# Reading the interface between a minibinder and a DUF3168 protein

A tyrosine lies on the face of a beta sheet, with acidic side chains to one side and a loop bearing proline and isoleucine to the other. This is the binding site on our target, a DUF3168 domain-containing protein from Eubacteriales.

The target sequence: MTLKDIKQAVNLTLKESYPGTKIYGPDTIEGYTRPSFFVYVTQTFSERTKNAVHKNVEIEIDLIQKRSDELAAMEFFEKMEFVFGYKLEVGSRKLNTDNINCMFEGENNNIPVVTFEVEFWDEVKKEDNSEIMKNMEMRQEVGN

The starting design, a helical minibinder of 68 residues: QMYLKRKLVQRLAKLYVFKYLKNRSVPLEEIIEMAKDVVREDLGNSPDFLKMVGDLTRENLKKKLAKQ

Every structure and binding outcome here is a computer's prediction, with nothing measured. Each round mutates the template, meaning the best design so far, and only a variant that ranks higher replaces it.

## Along the binder's first helix

What does Y3R do at the beginning of helix 1? It is predicted to be harmful. The binder's Tyr3 hydrogen bonds to the target's Asp62 and Glu105 and rests against Glu105, Gly106 and Ile111. With arginine, the binder cannot be placed reliably. A positive charge might seem to suit these acids, but it apparently cannot stand in for the ring.

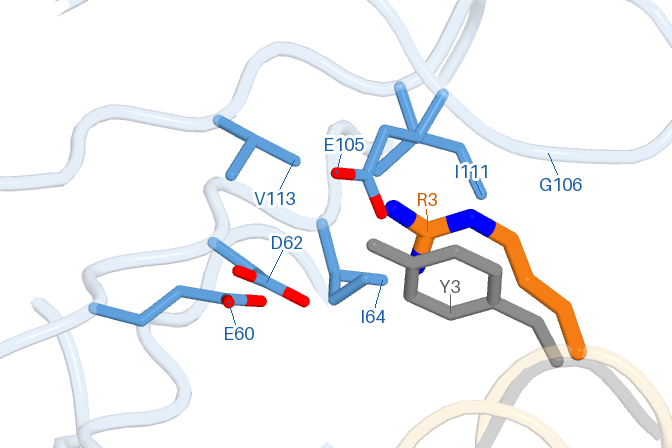
Y3R is overlaid on the template's pose, with the old side chain gray, the new one orange, and target residues including Asp62, Glu105 and Ile111 blue. Throughout, dashed lines are the polar contacts of just the one model drawn; only those that persist from model to model count as bonds in the text.

How about L4W+K22H, at opposite ends of that helix? The prediction is that the pair is harmful. The binder's Leu4 nestles among the target's Ile29, Tyr32 and Phe38, while its Lys22 hydrogen bonds to the backbone of target Ser46. The variant has no dependable binding arrangement. Tryptophan may be too bulky for leucine's niche, though this round cannot separate the mutations.

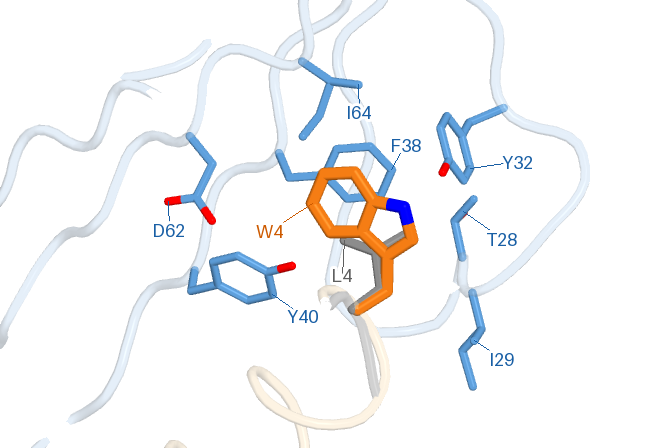
L4W is overlaid on the template's pose near target Ile29, Tyr32 and Phe38.

What happens with F18Q, farther along helix 1? This mutation is predicted to be harmless, ranking about level with the template. The binder's Phe18 covers target Thr44, Phe45 and Ser46, whereas glutamine only grazes Gln43 and Thr44. Meanwhile, binder Arg11 gains a hydrogen bond to target Thr42, which may offset the lost packing.

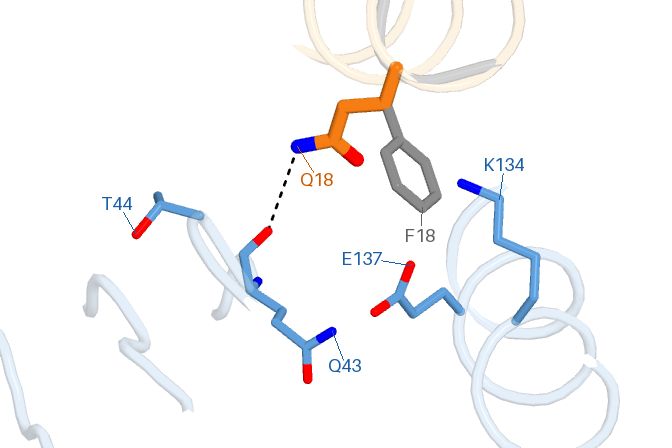
F18Q appears near target Gln43 and Thr44, with the old binder laid onto the new pose.

Suppose Y3F removes just the tyrosine's hydroxyl? Predicted binding hardly changes. Binder Phe3 gives up the hydrogen bonds but sits against the target's Asp62, Ile64, Glu105, Gly106 and Ile111. Binder Arg11 and Phe18 also pick up contact with target Tyr40 and Gln43, respectively. Taken with Y3R, this suggests that the ring matters more than its hydroxyl.

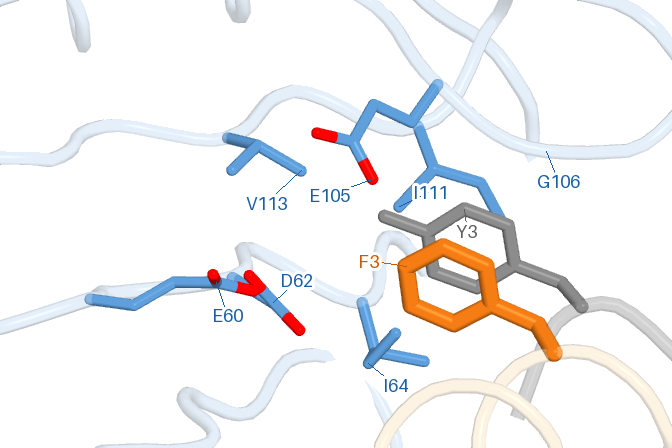
Y3F is shown among target Asp62, Ile64, Glu105 and Ile111.

Where does L15N, a polar swap in the middle of helix 1, leave us? It comes out harmless in the prediction. Binder Leu15 leans on target Thr42, while asparagine merely brushes target Val142. Binder Arg11 again gains a hydrogen bond to that threonine, perhaps making up the difference.

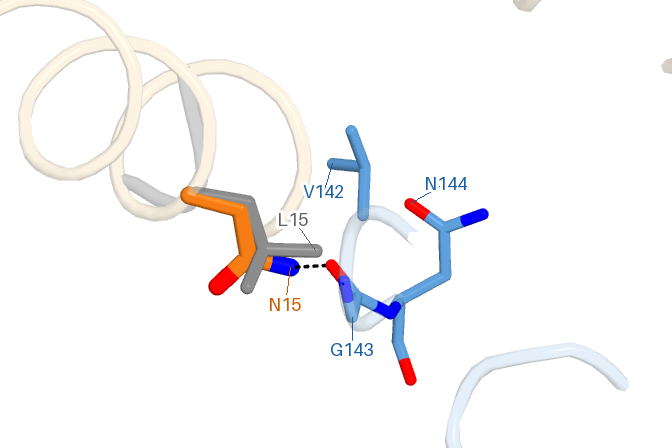
L15N appears near target Val142 and Gly143, with the old binder laid onto the new pose.

And K22R, which trades one positive side chain for another? The computed effect is neutral. Binder Lys22's hydrogen bond to the backbone of target Ser46 disappears, and arginine finds no lasting partner, although binder Phe18 gains contact with target Gln43. That bond seems dispensable.

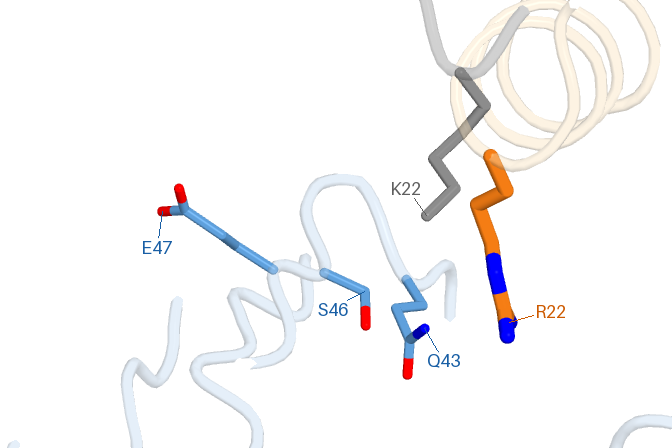
K22R is drawn with target Gln43, Ser46 and Glu47.

## The acidic side of the sheet

What follows when K7Q removes a charge from helix 1? The mutation is predicted to be harmful. Binder Lys7 lies against the target's Tyr40, the tyrosine we began with, and forms salt bridges to Glu60 and Glu105. Glutamine can hydrogen bond but cannot pair charges, which may be why no convincing complex emerges.

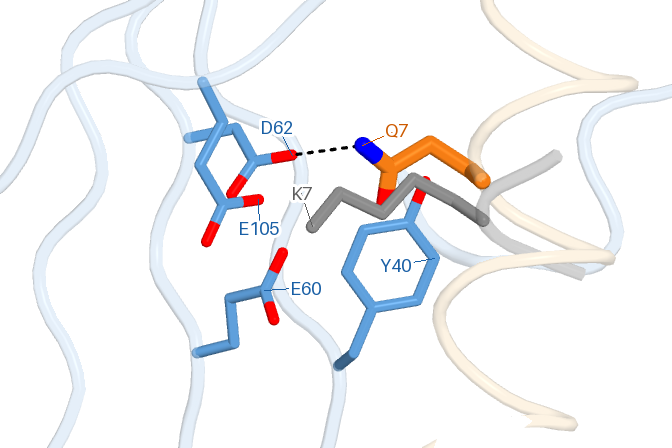
K7Q is shown with target Tyr40, Glu60, Asp62 and Glu105.

How does a shorter amide, K7N, fare? It too is harmful in the model, and the binder's placement is again uncertain. Asparagine has neither lysine's long hydrocarbon stem to lay against target Tyr40 nor its charged tip to meet the glutamates.

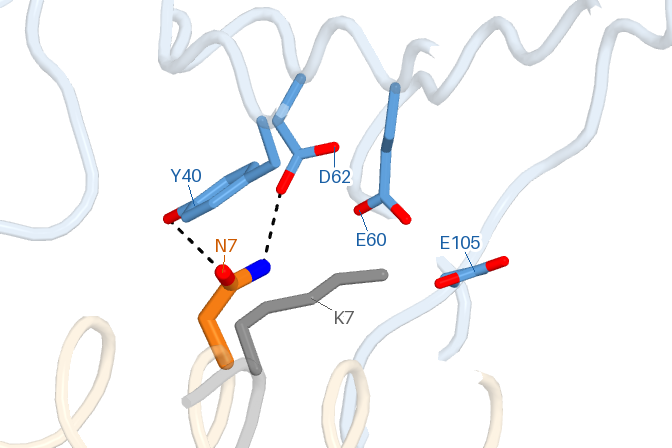
Target Tyr40, Glu60, Asp62 and Glu105 are drawn around K7N.

What about K14Q, two turns along the helix? This one is predicted to be harmless. Binder Lys14 loses its salt bridge to target Glu58, and glutamine only skims target Thr42. Binder Phe18 also slips off target Ser46. Salt bridges evidently differ in worth, perhaps because some barely repay the cost of shedding water. The starting design remains the template.

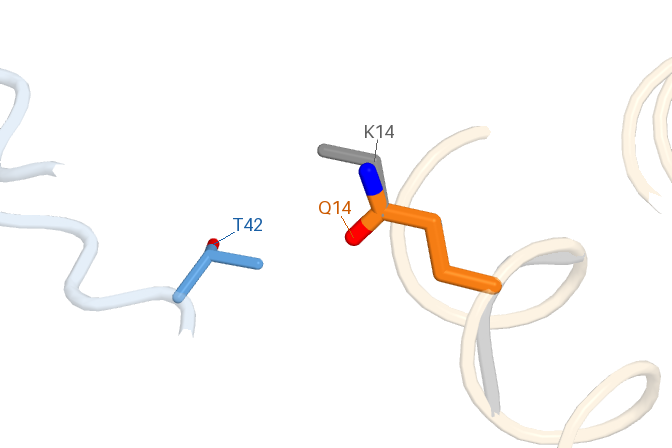
K14Q appears beside target Thr42, with the old binder laid onto the new pose.

## Across the first and second helices

What do we get from K22Q+D42K, with one mutation in helix 1 and the other in helix 2? The pair is predicted to be helpful, and the variant becomes the template. Binder Gln22 drops the bond to target Ser46. Binder Asp42 has no regular partner, but its replacement, lysine, forms a salt bridge to target Asp27. The binder shifts, and its Phe18 gains contact with target Gln43. Charge reversal is a plausible cause, but neither mutation is tested alone.

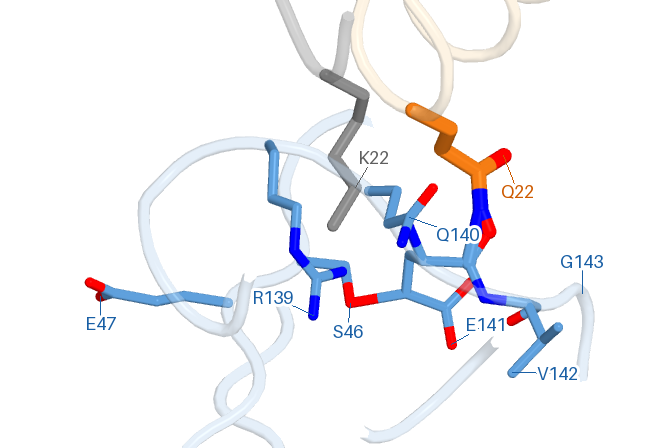
K22Q is drawn with target Ser46, Glu47 and the stretch from Arg139 to Gly143.

How does Y3F behave on this new template? Once more it is predicted to be harmless. Either ring contacts the target's Asp62, Ile64, Glu105, Gly106 and Ile111. The hydroxyl's hydrogen bonds go, and binder Lys7 settles against target Glu60. With no net gain, tyrosine stays.

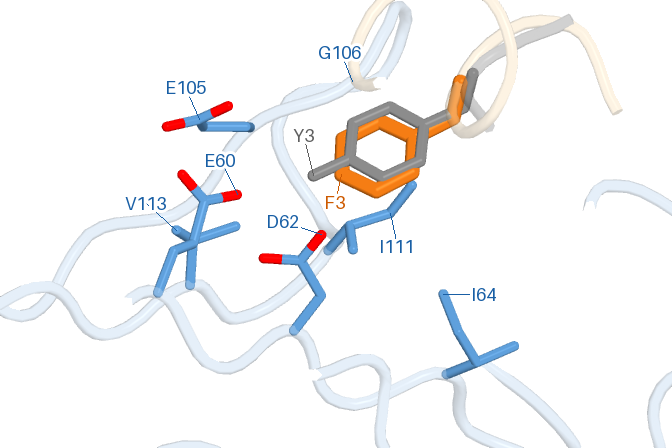
Y3F is seen with target Glu60, Asp62, Ile64, Glu105 and Ile111.

What comes of K42R in helix 2? Modelled binding is about the same, so lysine is kept. Arginine preserves the salt bridge to target Asp27 and adds a hydrogen bond to the backbone of target Pro26. Either positive side chain seems to serve, and the extra bond brings no clear benefit.

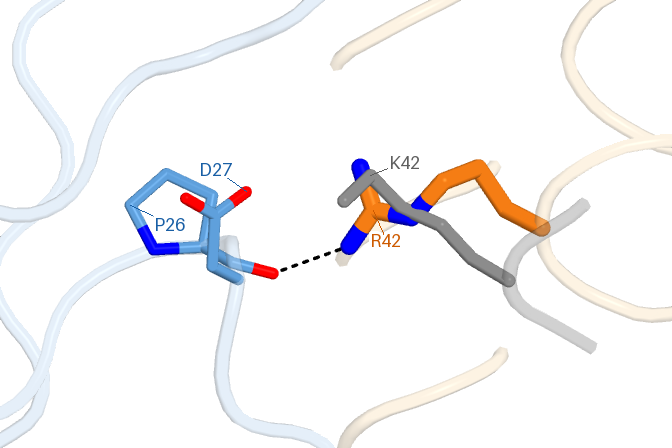
K42R is shown beside target Pro26 and Asp27.

Suppose L8A trims a side chain in helix 1? The trim is harmless by prediction, and the template keeps leucine. Binder Leu8 makes only glancing contact with target Pro26, and alanine has no persistent contact, so there is probably little to lose here. Elsewhere, binder Leu15 comes to rest on target Thr42.

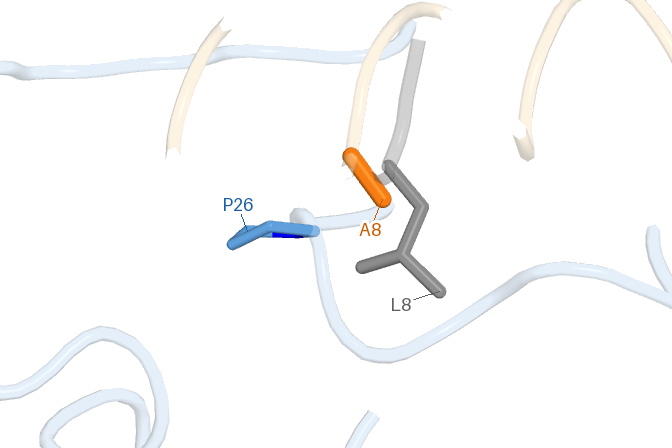
L8A is drawn next to target Pro26.

What would you expect of K7H? Histidine is predicted to be harmful. Where binder Lys7 engages target Tyr40, Glu60 and Glu105, the variant yields no trustworthy placement. Histidine is shorter and mostly uncharged at neutral pH, so this result and those for the amides all point to a need for positive charge with reach.

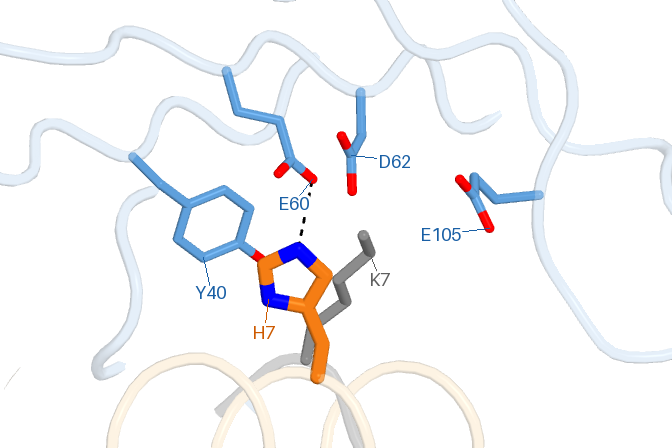
K7H is shown among target Tyr40, Glu60, Asp62 and Glu105.

## Around the proline and isoleucine loop

How does L43F, an aromatic substitution in helix 2, turn out? It is predicted to be harmless and is not carried forward. Binder Leu43 just reaches target Ile29, and phenylalanine makes fuller contact with it. The contacts do not explain why this earns nothing.

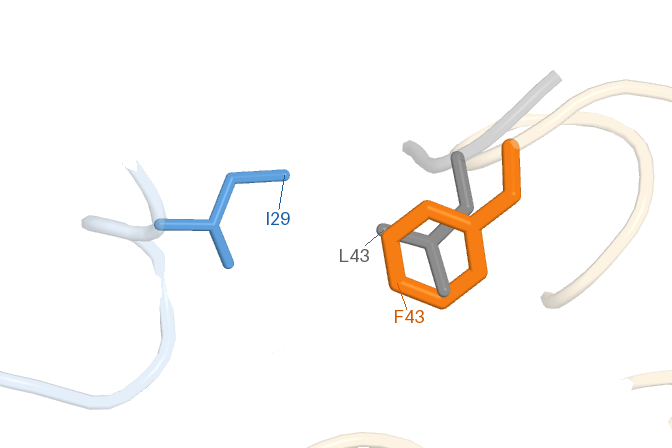
L43F appears beside target Ile29.

What does Q1S do at the binder's N-terminus? The model finds it helpful, and it joins the template. Before the change, binder Gln1 makes a backbone-to-backbone hydrogen bond with target Ile29 and hydrogen bonds to target Tyr32 and Arg34. Serine only lightly touches the target's Ile29, Glu30 and Tyr32. The contacts alone do not account for the improvement.

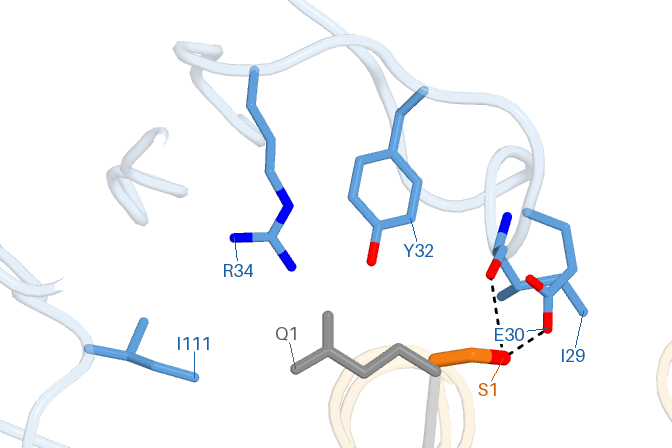
Q1S is drawn with target Ile29, Glu30, Tyr32 and Arg34.

And if S1Y puts a ring there? That is predicted to be harmful, so serine stays. Tyrosine replaces serine's light contacts with packing against target Tyr32. Since serine outranks both glutamine and tyrosine, a small residue may be easier to accommodate beside this loop.

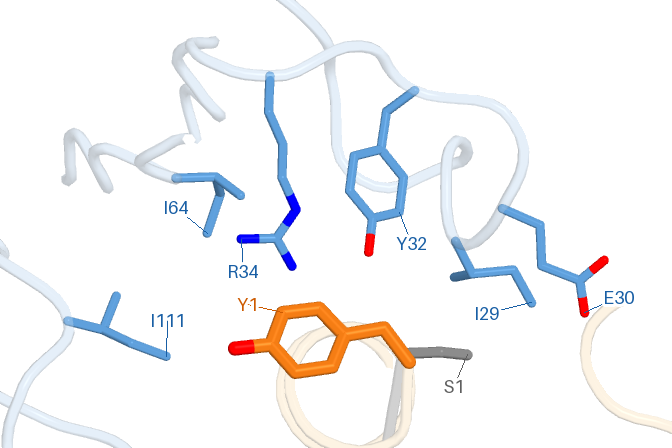
S1Y is shown near target Ile29, Tyr32 and Arg34.

What happens when R11Y exchanges a charge for a ring in the middle of helix 1? It is predicted to be helpful by a wide margin, giving a new template. Binder Arg11 lies against target Pro26, Tyr40 and Val142 and hydrogen bonds to the backbone of Val41. Tyrosine keeps only the Pro26 and Tyr40 contacts. Around it, binder Lys7 gains packing with target Tyr40, and binder Leu8 with target Pro26 and Ile29, while binder Tyr3 loses its packing against target Asp62. Aromatic rings pair well with proline and with one another, so tyrosine may seat the helix more snugly.

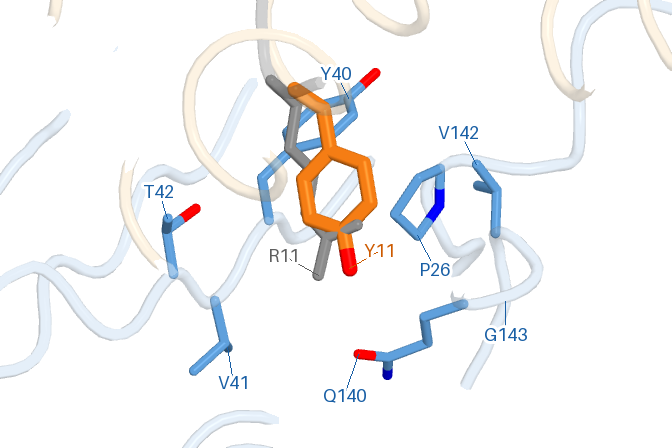
R11Y is drawn with target Pro26, Tyr40, Val41 and Val142.

## The whole interface

The best design overall carries Q1S+R11Y+K22Q+D42K. Its predicted binding ranks far above that of the start, and its interface is modelled with confidence.

Its sequence: SMYLKRKLVQYLAKLYVFKYLQNRSVPLEEIIEMAKDVVREKLGNSPDFLKMVGDLTRENLKKKLAKQ

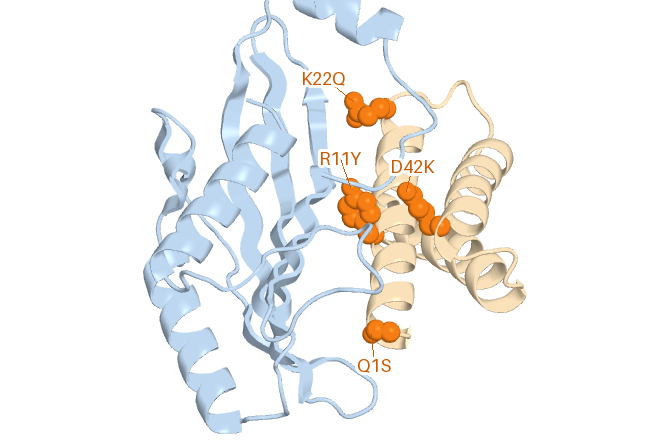
The final complex shows the target in pale blue and the binder in pale orange, with side chains that differ from the start as orange spheres.

So what does this target want? The predictions favor a helix laid across the sheet, with an aromatic ring at binder position 3 against target Ile64, Gly106 and Ile111. They favor lysine at 7, reaching past target Tyr40 to Glu60, Asp62 and Glu105, and tyrosine at 11 against target Pro26 and Tyr40. Serine is the preferred residue of those tried at position 1. Leucine at 4, in the niche by target Phe38, and a positive residue at 42 alongside glutamine at 22 also look favorable, though that evidence comes from paired mutations and the salt bridge to target Asp27 is absent from the final model.

Binder positions 8, 14, 15, 18, 22 and 43 tolerate the single substitutions tried, at least on the templates of those rounds. The predictions argue against arginine at 3, an amide or histidine at 7, tyrosine at 1 and, less certainly, tryptophan at 4.